# Shaping a nanobody against a plasmid maintenance system killer protein

The surface that this nanobody covers on the plasmid maintenance system killer protein combines an N-terminal strand, parts of two helices and a proline-containing loop near the C-terminus. It presents backbone groups and nonpolar side chains, interspersed with charged residues.

Target sequence: MVVTFGEAYLRDLYEKGKTDAKKHRYQPDVIRRYQKCIDFLLDAKKVEELLLINSLNYEMLKGDKAGISSVRVNNKYRVEFTVRDSIEEPIVTVCNIIELSNHYK

Starting nanobody (VHH): QVQLVESGGGMVQPGGSLRLSCAASGFTVSRFLMSWVRRAPGKGPEWVSTISGRGGSTSYADSVKGRFTISRDNAKNTLYLQMNSLKPEDTALYYCTAIPQVKLPGEGDDKIYWGQGTQVTVSS

This is the structural model for those sequences.
């Protein structure tokens, strides 16, 4: 699939393994797992394939975050993203990364 | 600028084989989602096959599964489509396409780069 980043720090964490943003400093293991999550998105053909990867724990969020998708980074962090398809052939699925979230529930 | 040039089309008998090539310039094929799309006479575009940039993950339309193989050679910056067991229904203009797999928001959402196409004709 195609990946877009909603904020520069999300791209920097993926491409550089670091970011200058003090608010978004993470442990190295979290960054490594985040990068693996993005690699799974890039390598998958459709979001439904993420269901086959149990460690990702892919889900569509409910309530206030309805319409947002999530994959698990670890016990504390998840990657939240939106999903859309392009309009014209070849149809490609685009995942827009919106947050590396420290989220309970 | 990004350029894609297809080659390897031609006329072939049913059951025959062809190998299409797409030479890319202005970008590295491993950073792009690369696809083959075909257009039969009087029809709209039909997706054929896709290869992902990093992992080399491949997918195929049901109509070509088991007969066509998409591949790339990163050293030559070239995409391939091996077409075996060709049928008259495979007659079309075959296009190579590319889309960046990783974008920033606000970068043209669905900018798809297209080659000029190479003709494949399958007939007796």
């Amino acid at each position: 699939m195609v990946v877009t980043f909603g904020e520069a720090y999300l791209r920097d964490l993926y491409e550089k393994g670091k970011t200058d943003a003090k608010k978004h400093r993470y442990q190295p293991d979290v960054i490594r797992r985040y990068q693996k999550c993005i690699d799974f998105l890039l390598d998958a053909k459709k979001v439904e394939e993420l269901l086959l990867i149990n460690s990702l724990n892919y889900e569509m969020l409910k309530g206030d975050k309805a319409g947002i998708s999530s994959v698990r980074v670890n016990n504390k962090y998840r990657v939240e993203f939106t999903v859309r398809d392009s309009i014209e052939e070849p149809i490609v699925t685009v995942c827009n990364i919106i947050e590396l979230s420290n989220h309970y529930k | 600028q990004v350029q894609l040039v297809e080659s390897g089309g031609g006329m072939v008998q049913p059951g025959g084989s062809l190998r299409l090539s797409c030479a890319a310039s202005g970008f590295t094929v491993s950073r792009f989602l690369m696809s083959w799309v075909r257009r039969a006479p009087g029809k709209g575009p039909e997706w054929v096959s896709t290869i992902s940039g990093r992992g080399g993950s491949t997918s195929y339309a049901d109509s070509v599964k088991g007969r066509f193989t998409i591949s790339r050679d990163n050293a030559k910056n070239t995409l391939y489509l091996q077409m075996n067991s060709l049928k008259p229904e495979d007659t079309a203009l075959y296009y190579c396409t590319a889309i960046p797999q990783v974008k920033l928001p606000g970068e043209g959402d669905d900018k798809i780069y297209w080659g000029q196409g190479t003709q494949v004709t399958v007939s007796s």

All structures here are predicted, and each verdict on binding is computed from them rather than measured. Residues are numbered sequentially along each chain, without an antibody numbering scheme.

Of the binder's three complementarity-determining regions (CDRs), CDR1 meets target Val92, CDR2 lies against target Asp39, Asp43 and Lys45, and CDR3 follows the target's N-terminal strand and also reaches its Arg84 and Pro90. Each variant is made from the running best, initially the starting design, and compared with it.

## CDR3 and CDR1 on the strands and the Val92 loop

V102P+L104F, in CDR3, is predicted to be severely damaging. In the starting design, binder Val102 rests against target Phe5 and Leu42, and binder Leu104 lies along target Arg11. The variant cannot be placed reliably on the target, so its new contacts are unknown. Proline may distort the stretch of CDR3 that pairs with the target strand, but the effects of the two edits cannot be separated.

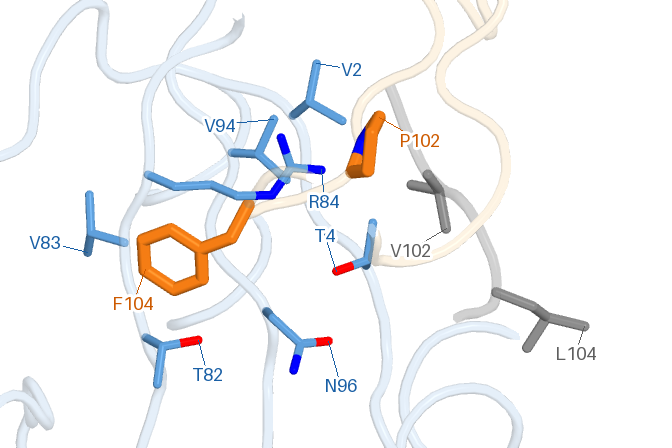
V102P+L104F laid onto the earlier design's pose, with old side chains in gray, new ones in orange and target residues, including Val2, Thr4 and Arg84, in blue. The close-ups each come from a single predicted structure, whose polar contacts are dashed; the description keeps to bonds found in a majority of the models.

The CDR3 edit I99L is predicted to be damaging. Binder Ile99 sits against target Val92, whereas the leucine version has no dependable binding mode. The two side chains have the same size and similar hydrophobicity, which suggests that the position of the branch matters to the fit.

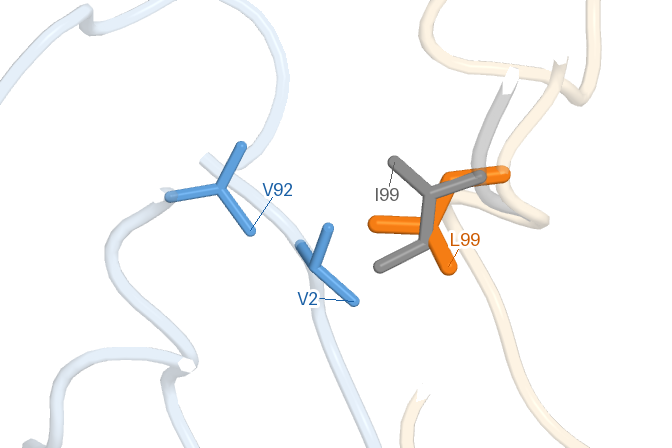
I99L beside target Val2 and Val92.

In CDR1, L33D is predicted to be highly damaging. Binder Leu33 also touches target Val92, and with aspartate the arrangement of the complex becomes uncertain. A likely reason is the cost of stripping water from a carboxylate next to a nonpolar side chain.

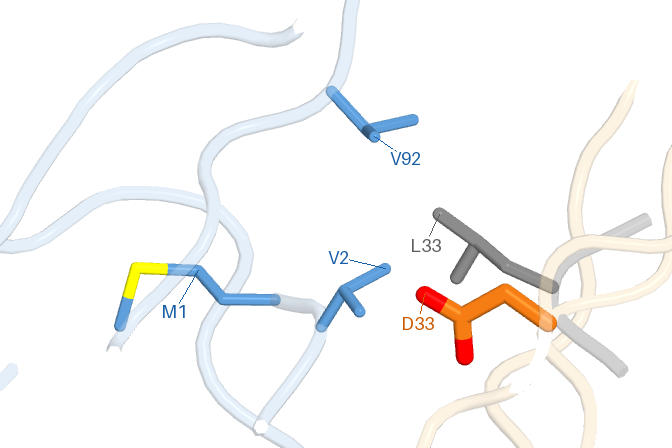
L33D with target Met1, Val2 and Val92.

Q101R, in CDR3, is predicted to be strongly damaging. Binder Gln101 hydrogen-bonds to the backbone of target Met1 and Leu42, leans on Leu42, and pairs its own backbone with that of target Val3. No convincing complex emerges with arginine. Longer, charged and able only to donate side-chain hydrogen bonds, it probably cannot reproduce the fit of the glutamine amide.

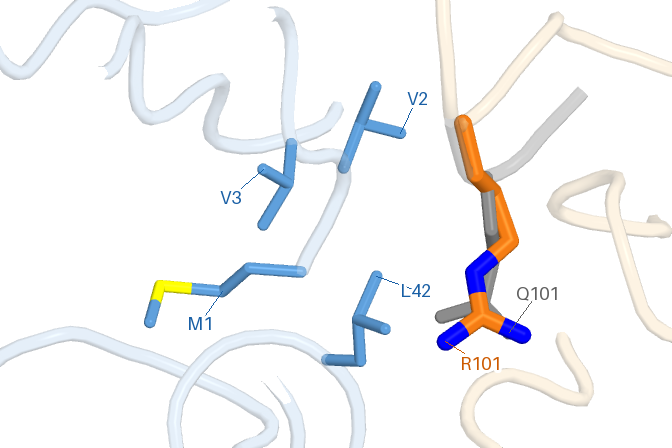
Q101R among target Met1, Val2, Val3 and Leu42.

Farther along CDR3, D109P+D110P is predicted to be very damaging. Both binder aspartates start in salt bridges with target Arg84, and the variant has no well-defined position on the target. Lost charge pairing, the stiffness of consecutive prolines or just one of the edits could be responsible.

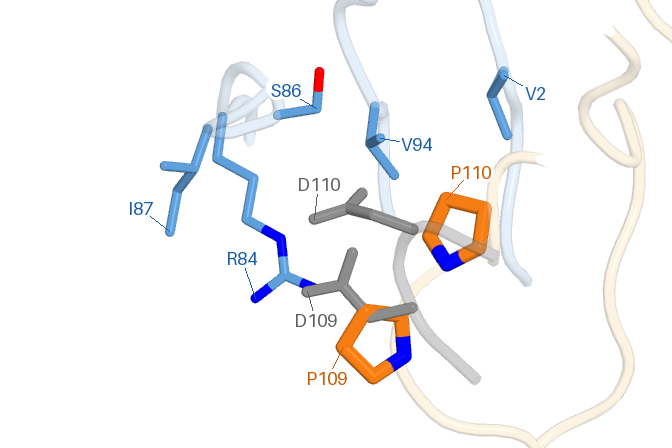
D109P+D110P near target Arg84, Ser86, Ile87 and Val94.

## The N-terminal strand and neighbouring helices

L104D is predicted to be tolerated, leaving the running best unchanged. Like leucine, the binder's new aspartate lies against Arg11 on a target helix, and it adds a salt bridge to that arginine. The ion pair brings no net gain, perhaps because its attraction only repays the cost of displacing water.

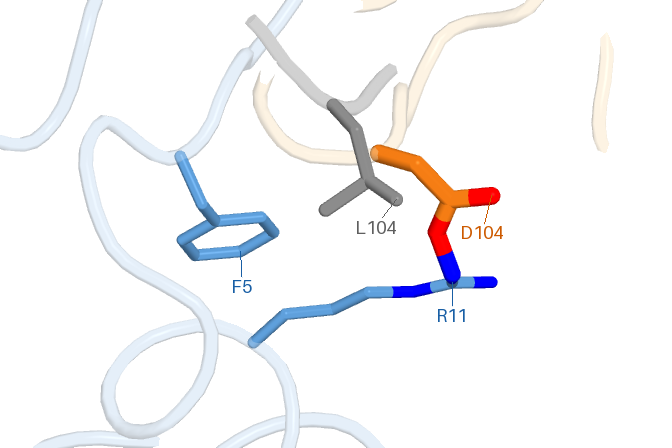
L104D next to target Phe5 and Arg11.

Together, L33Y+S57R in CDR1 and CDR2 are predicted to be severely damaging. Binder Leu33 normally meets target Val92, while binder Ser57 hydrogen-bonds to the backbone of target Asp43. The variant yields no trustworthy placement. Both replacements are bulkier, so crowding is plausible at either site.

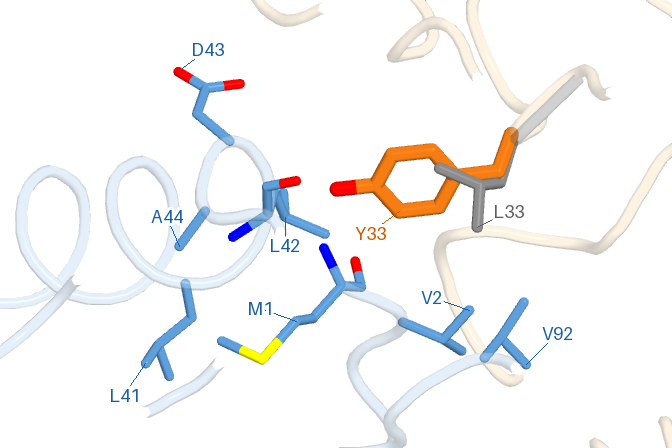
L33Y laid onto the earlier design's pose, with target Met1, Leu42, Asp43 and Val92.

On its own, V102D is predicted to be highly damaging. Binder Val102 occupies the nonpolar patch formed by target Phe5 and Leu42, and aspartate leaves the binding mode unresolved. This single edit suggests that the patch needs a hydrophobic partner and accommodates a charge poorly.

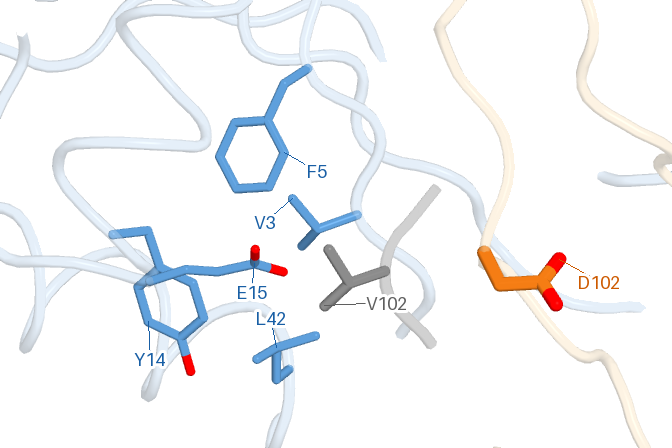
V102D laid onto the earlier design's pose, near target Val3, Phe5, Tyr14 and Leu42.

S59R+K103Y, spanning CDR2 and CDR3, is predicted to be damaging. Binder Ser59 touches target Lys45, and binder Lys103 lies over target Thr4 while pairing its backbone with target Val3 and Phe5. The variant's model is too uncertain to show what replaces these contacts. Arginine might repel target Lys45, or tyrosine might sit badly along the strand.

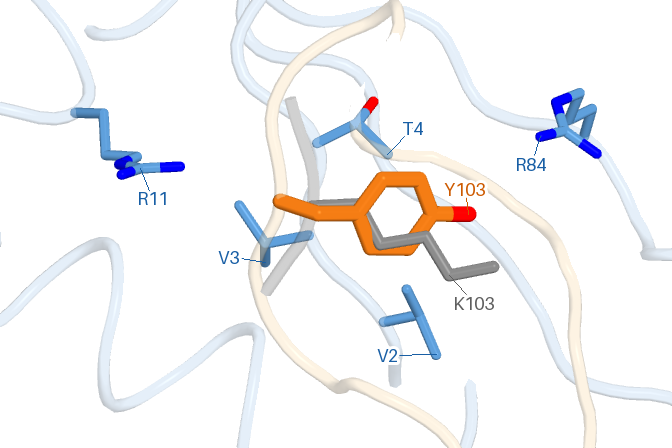
K103Y with target Val2, Val3, Thr4, Arg11 and Arg84.

L104Q is predicted to be tolerated, with no clear gain, and is not carried forward. Glutamine keeps the contact that leucine makes with target Arg11, although the salt bridge from binder Asp110 to target Arg84 disappears. Nonpolar, acidic and neutral polar side chains thus serve about equally at binder position 104.

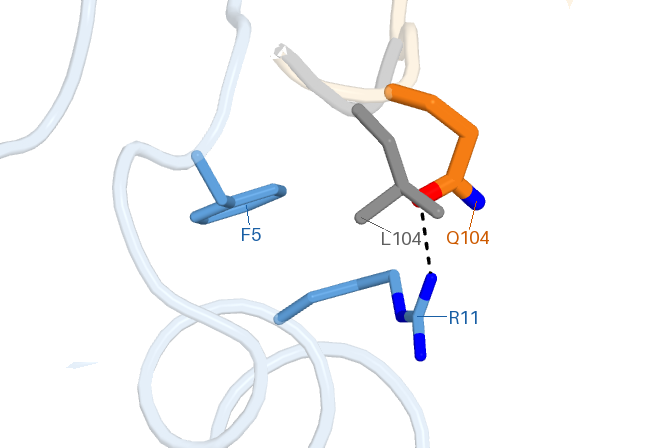
L104Q beside target Phe5 and Arg11.

## CDR2 at Asp43 and Lys45

The CDR2 edit S52M is predicted to be strongly advantageous, and this variant becomes the running best. Binder Ser52 only grazes target Leu42 and Asp43, whereas methionine reaches target Lys45. Binder Arg54 also settles against target Leu42, while binder Ser59 loses touch with Lys45. A lysine has a long hydrocarbon stem beneath its charge, and the flexible, nonpolar methionine plausibly fills space beside it that serine leaves empty.

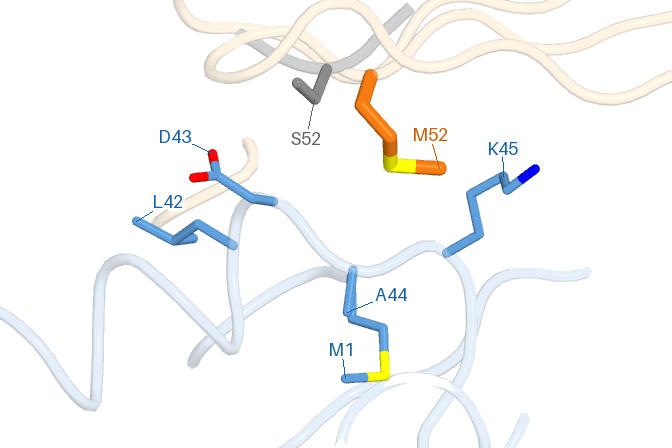
S52M with target Leu42, Asp43, Ala44 and Lys45.

G55R+K103Q is predicted to be advantageous, so both edits join S52M in the running best. Binder Gly55 hydrogen-bonds through its backbone to target Asp43. The new arginine merely brushes that residue, and binder Arg54 takes up a backbone hydrogen bond to it while giving up its packing against target Leu42 and Asp43. In CDR3, Gln103 keeps the backbone pairing with target Val3, restores one with Phe5 that is absent from the S52M model, and rests on Val2. Better strand pairing or added positive charge near target Asp43 could explain the gain, but neither edit is tested alone.

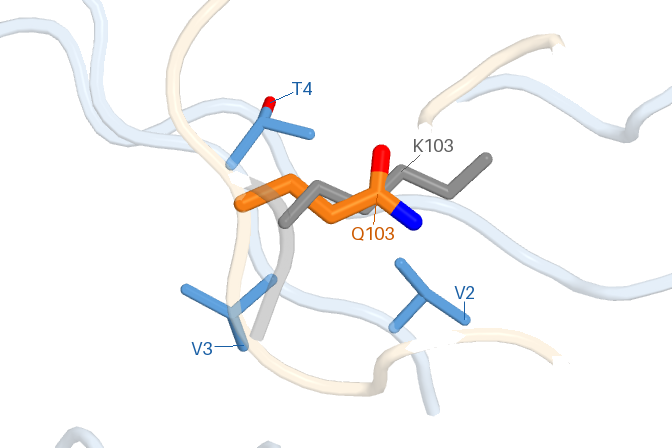
K103Q along target Val2, Val3 and Thr4.

## CDR3 around Arg84 and Pro90

E107R+I112T is predicted to be tolerated, and the running best stays as it is. Neither glutamate nor arginine at binder position 107 holds a lasting contact with the target. Threonine at 112 largely gives up isoleucine's contact with target Pro90. Elsewhere, binder Arg31 gains a salt bridge to target Glu15 and binder Pro105 leaves target Phe5, so small gains and losses may cancel.

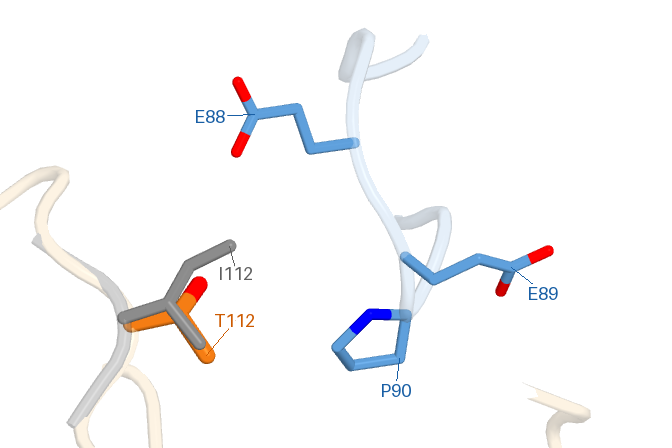
I112T near target Glu88, Glu89 and Pro90.

D110P, this time alone, is predicted to be advantageous and enters the running best. By this stage binder Asp110 has no persistent target contact, whereas proline fits against Val94 on a target strand. The backbone of binder Gly108 gains a hydrogen bond to target Arg84, and binder Asp109 gains one to the backbone of target Ile87. Proline appears to supply nonpolar contact while holding its neighbours in a useful shape. The damage from D109P+D110P may therefore stem from replacing Asp109 or from adjacent prolines, although that variant has a different background.

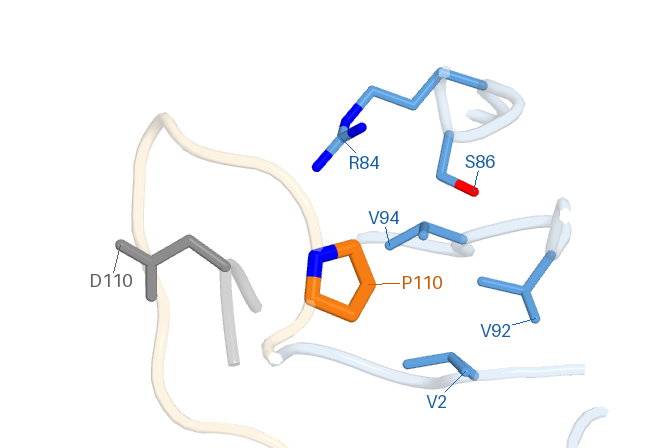
D110P among target Val2, Arg84, Ser86, Val92 and Val94.

I112V is predicted to be tolerated, an essentially neutral edit that is not retained. The shorter valine still meets target Pro90. Binder Asp109 exchanges its salt bridge to target Arg84 for contact with Ile87 and a hydrogen bond to the backbone of Glu88, and binder Leu104 parts from target Arg11. As with threonine, the full bulk of isoleucine seems unnecessary here.

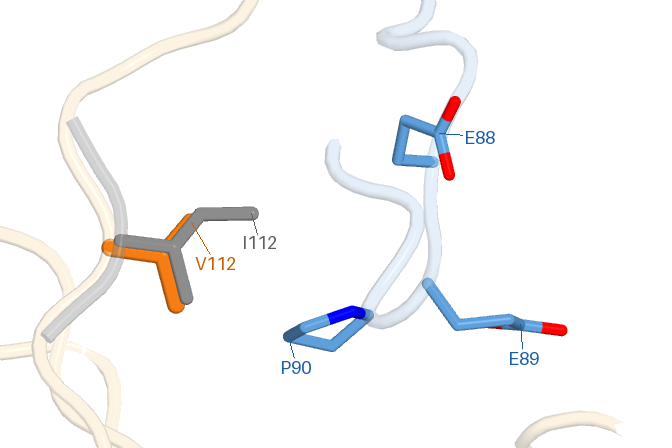
I112V beside target Glu88, Glu89 and Pro90.

## The contacts at Lys45 and Phe5

S57T+P105D is predicted to be tolerated and does not displace the running best. In CDR2, threonine preserves serine's hydrogen bond to the backbone of target Asp43 and adds contact with Lys45. In CDR3, aspartate only skims target Thr4 and Phe5, where proline sits against Phe5. Binder Arg31 pairs with target Glu15, binder Gln101 gains contact with target Leu42, and binder Gln103 trades contact with target Val2 for the backbone bond to Phe5, which comes and goes between models. These shifts may offset one another.

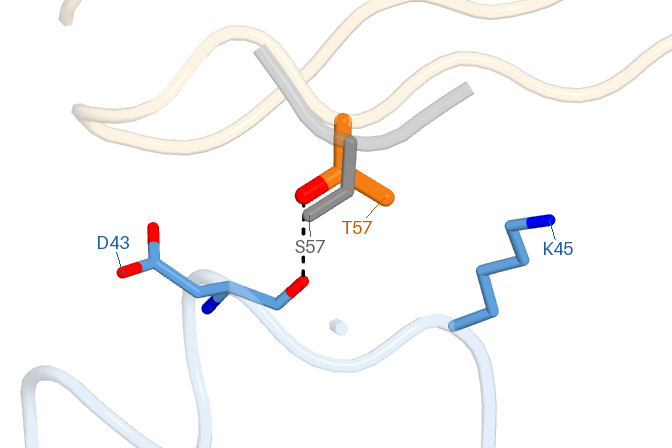
S57T with target Asp43 and Lys45.

## The whole interface

The best design overall carries S52M+G55R+K103Q+D110P. Its interface is modelled with confidence, and its predicted binding is far better than that of the starting nanobody. In this model, binder Arg55 forms a salt bridge with target Asp43.

Final sequence: QVQLVESGGGMVQPGGSLRLSCAASGFTVSRFLMSWVRRAPGKGPEWVSTIMGRRGSTSYADSVKGRFTISRDNAKNTLYLQMNSLKPEDTALYYCTAIPQVQLPGEGDPKIYWGQGTQVTVSS

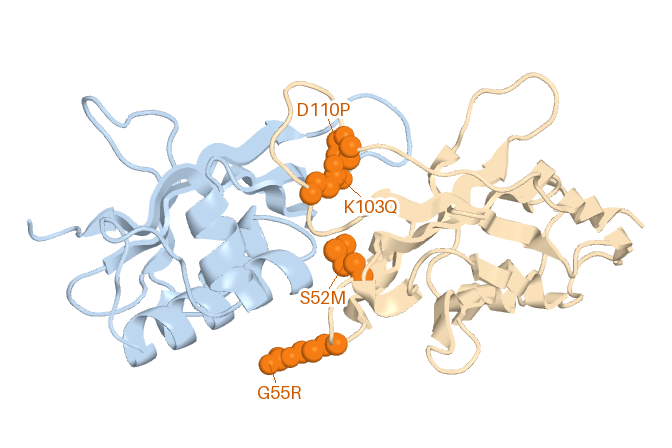
The whole final complex, with the target in pale blue, the binder in pale orange and side chains that differ from the start as orange spheres.

The predictions favor a binder that pairs its CDR3 backbone with the target's N-terminal strand and surrounds that pairing with closely fitted side chains. Binder Gln101 offers an amide to the target backbone, Val102 covers target Phe5 and Leu42, and Leu33 and Ile99 meet target Val92. Charged replacements at binder positions 33, 101 and 102 are disfavored, as is even leucine at 99.

In CDR2, the models favor a long nonpolar side chain at 52 against target Lys45, and a small hydroxyl-bearing one at 57 suits the backbone of target Asp43. Binder Arg55 and Gln103 are supported as a pair. Near target Arg84 and Val94, the preferred arrangement is binder Asp109 followed by Pro110, avoiding proline at both. The combinations V102P+L104F, L33Y+S57R and S59R+K103Y are also best avoided. Binder positions 104 and 112 allow more freedom, though an added salt bridge at 104 does not by itself improve predicted binding.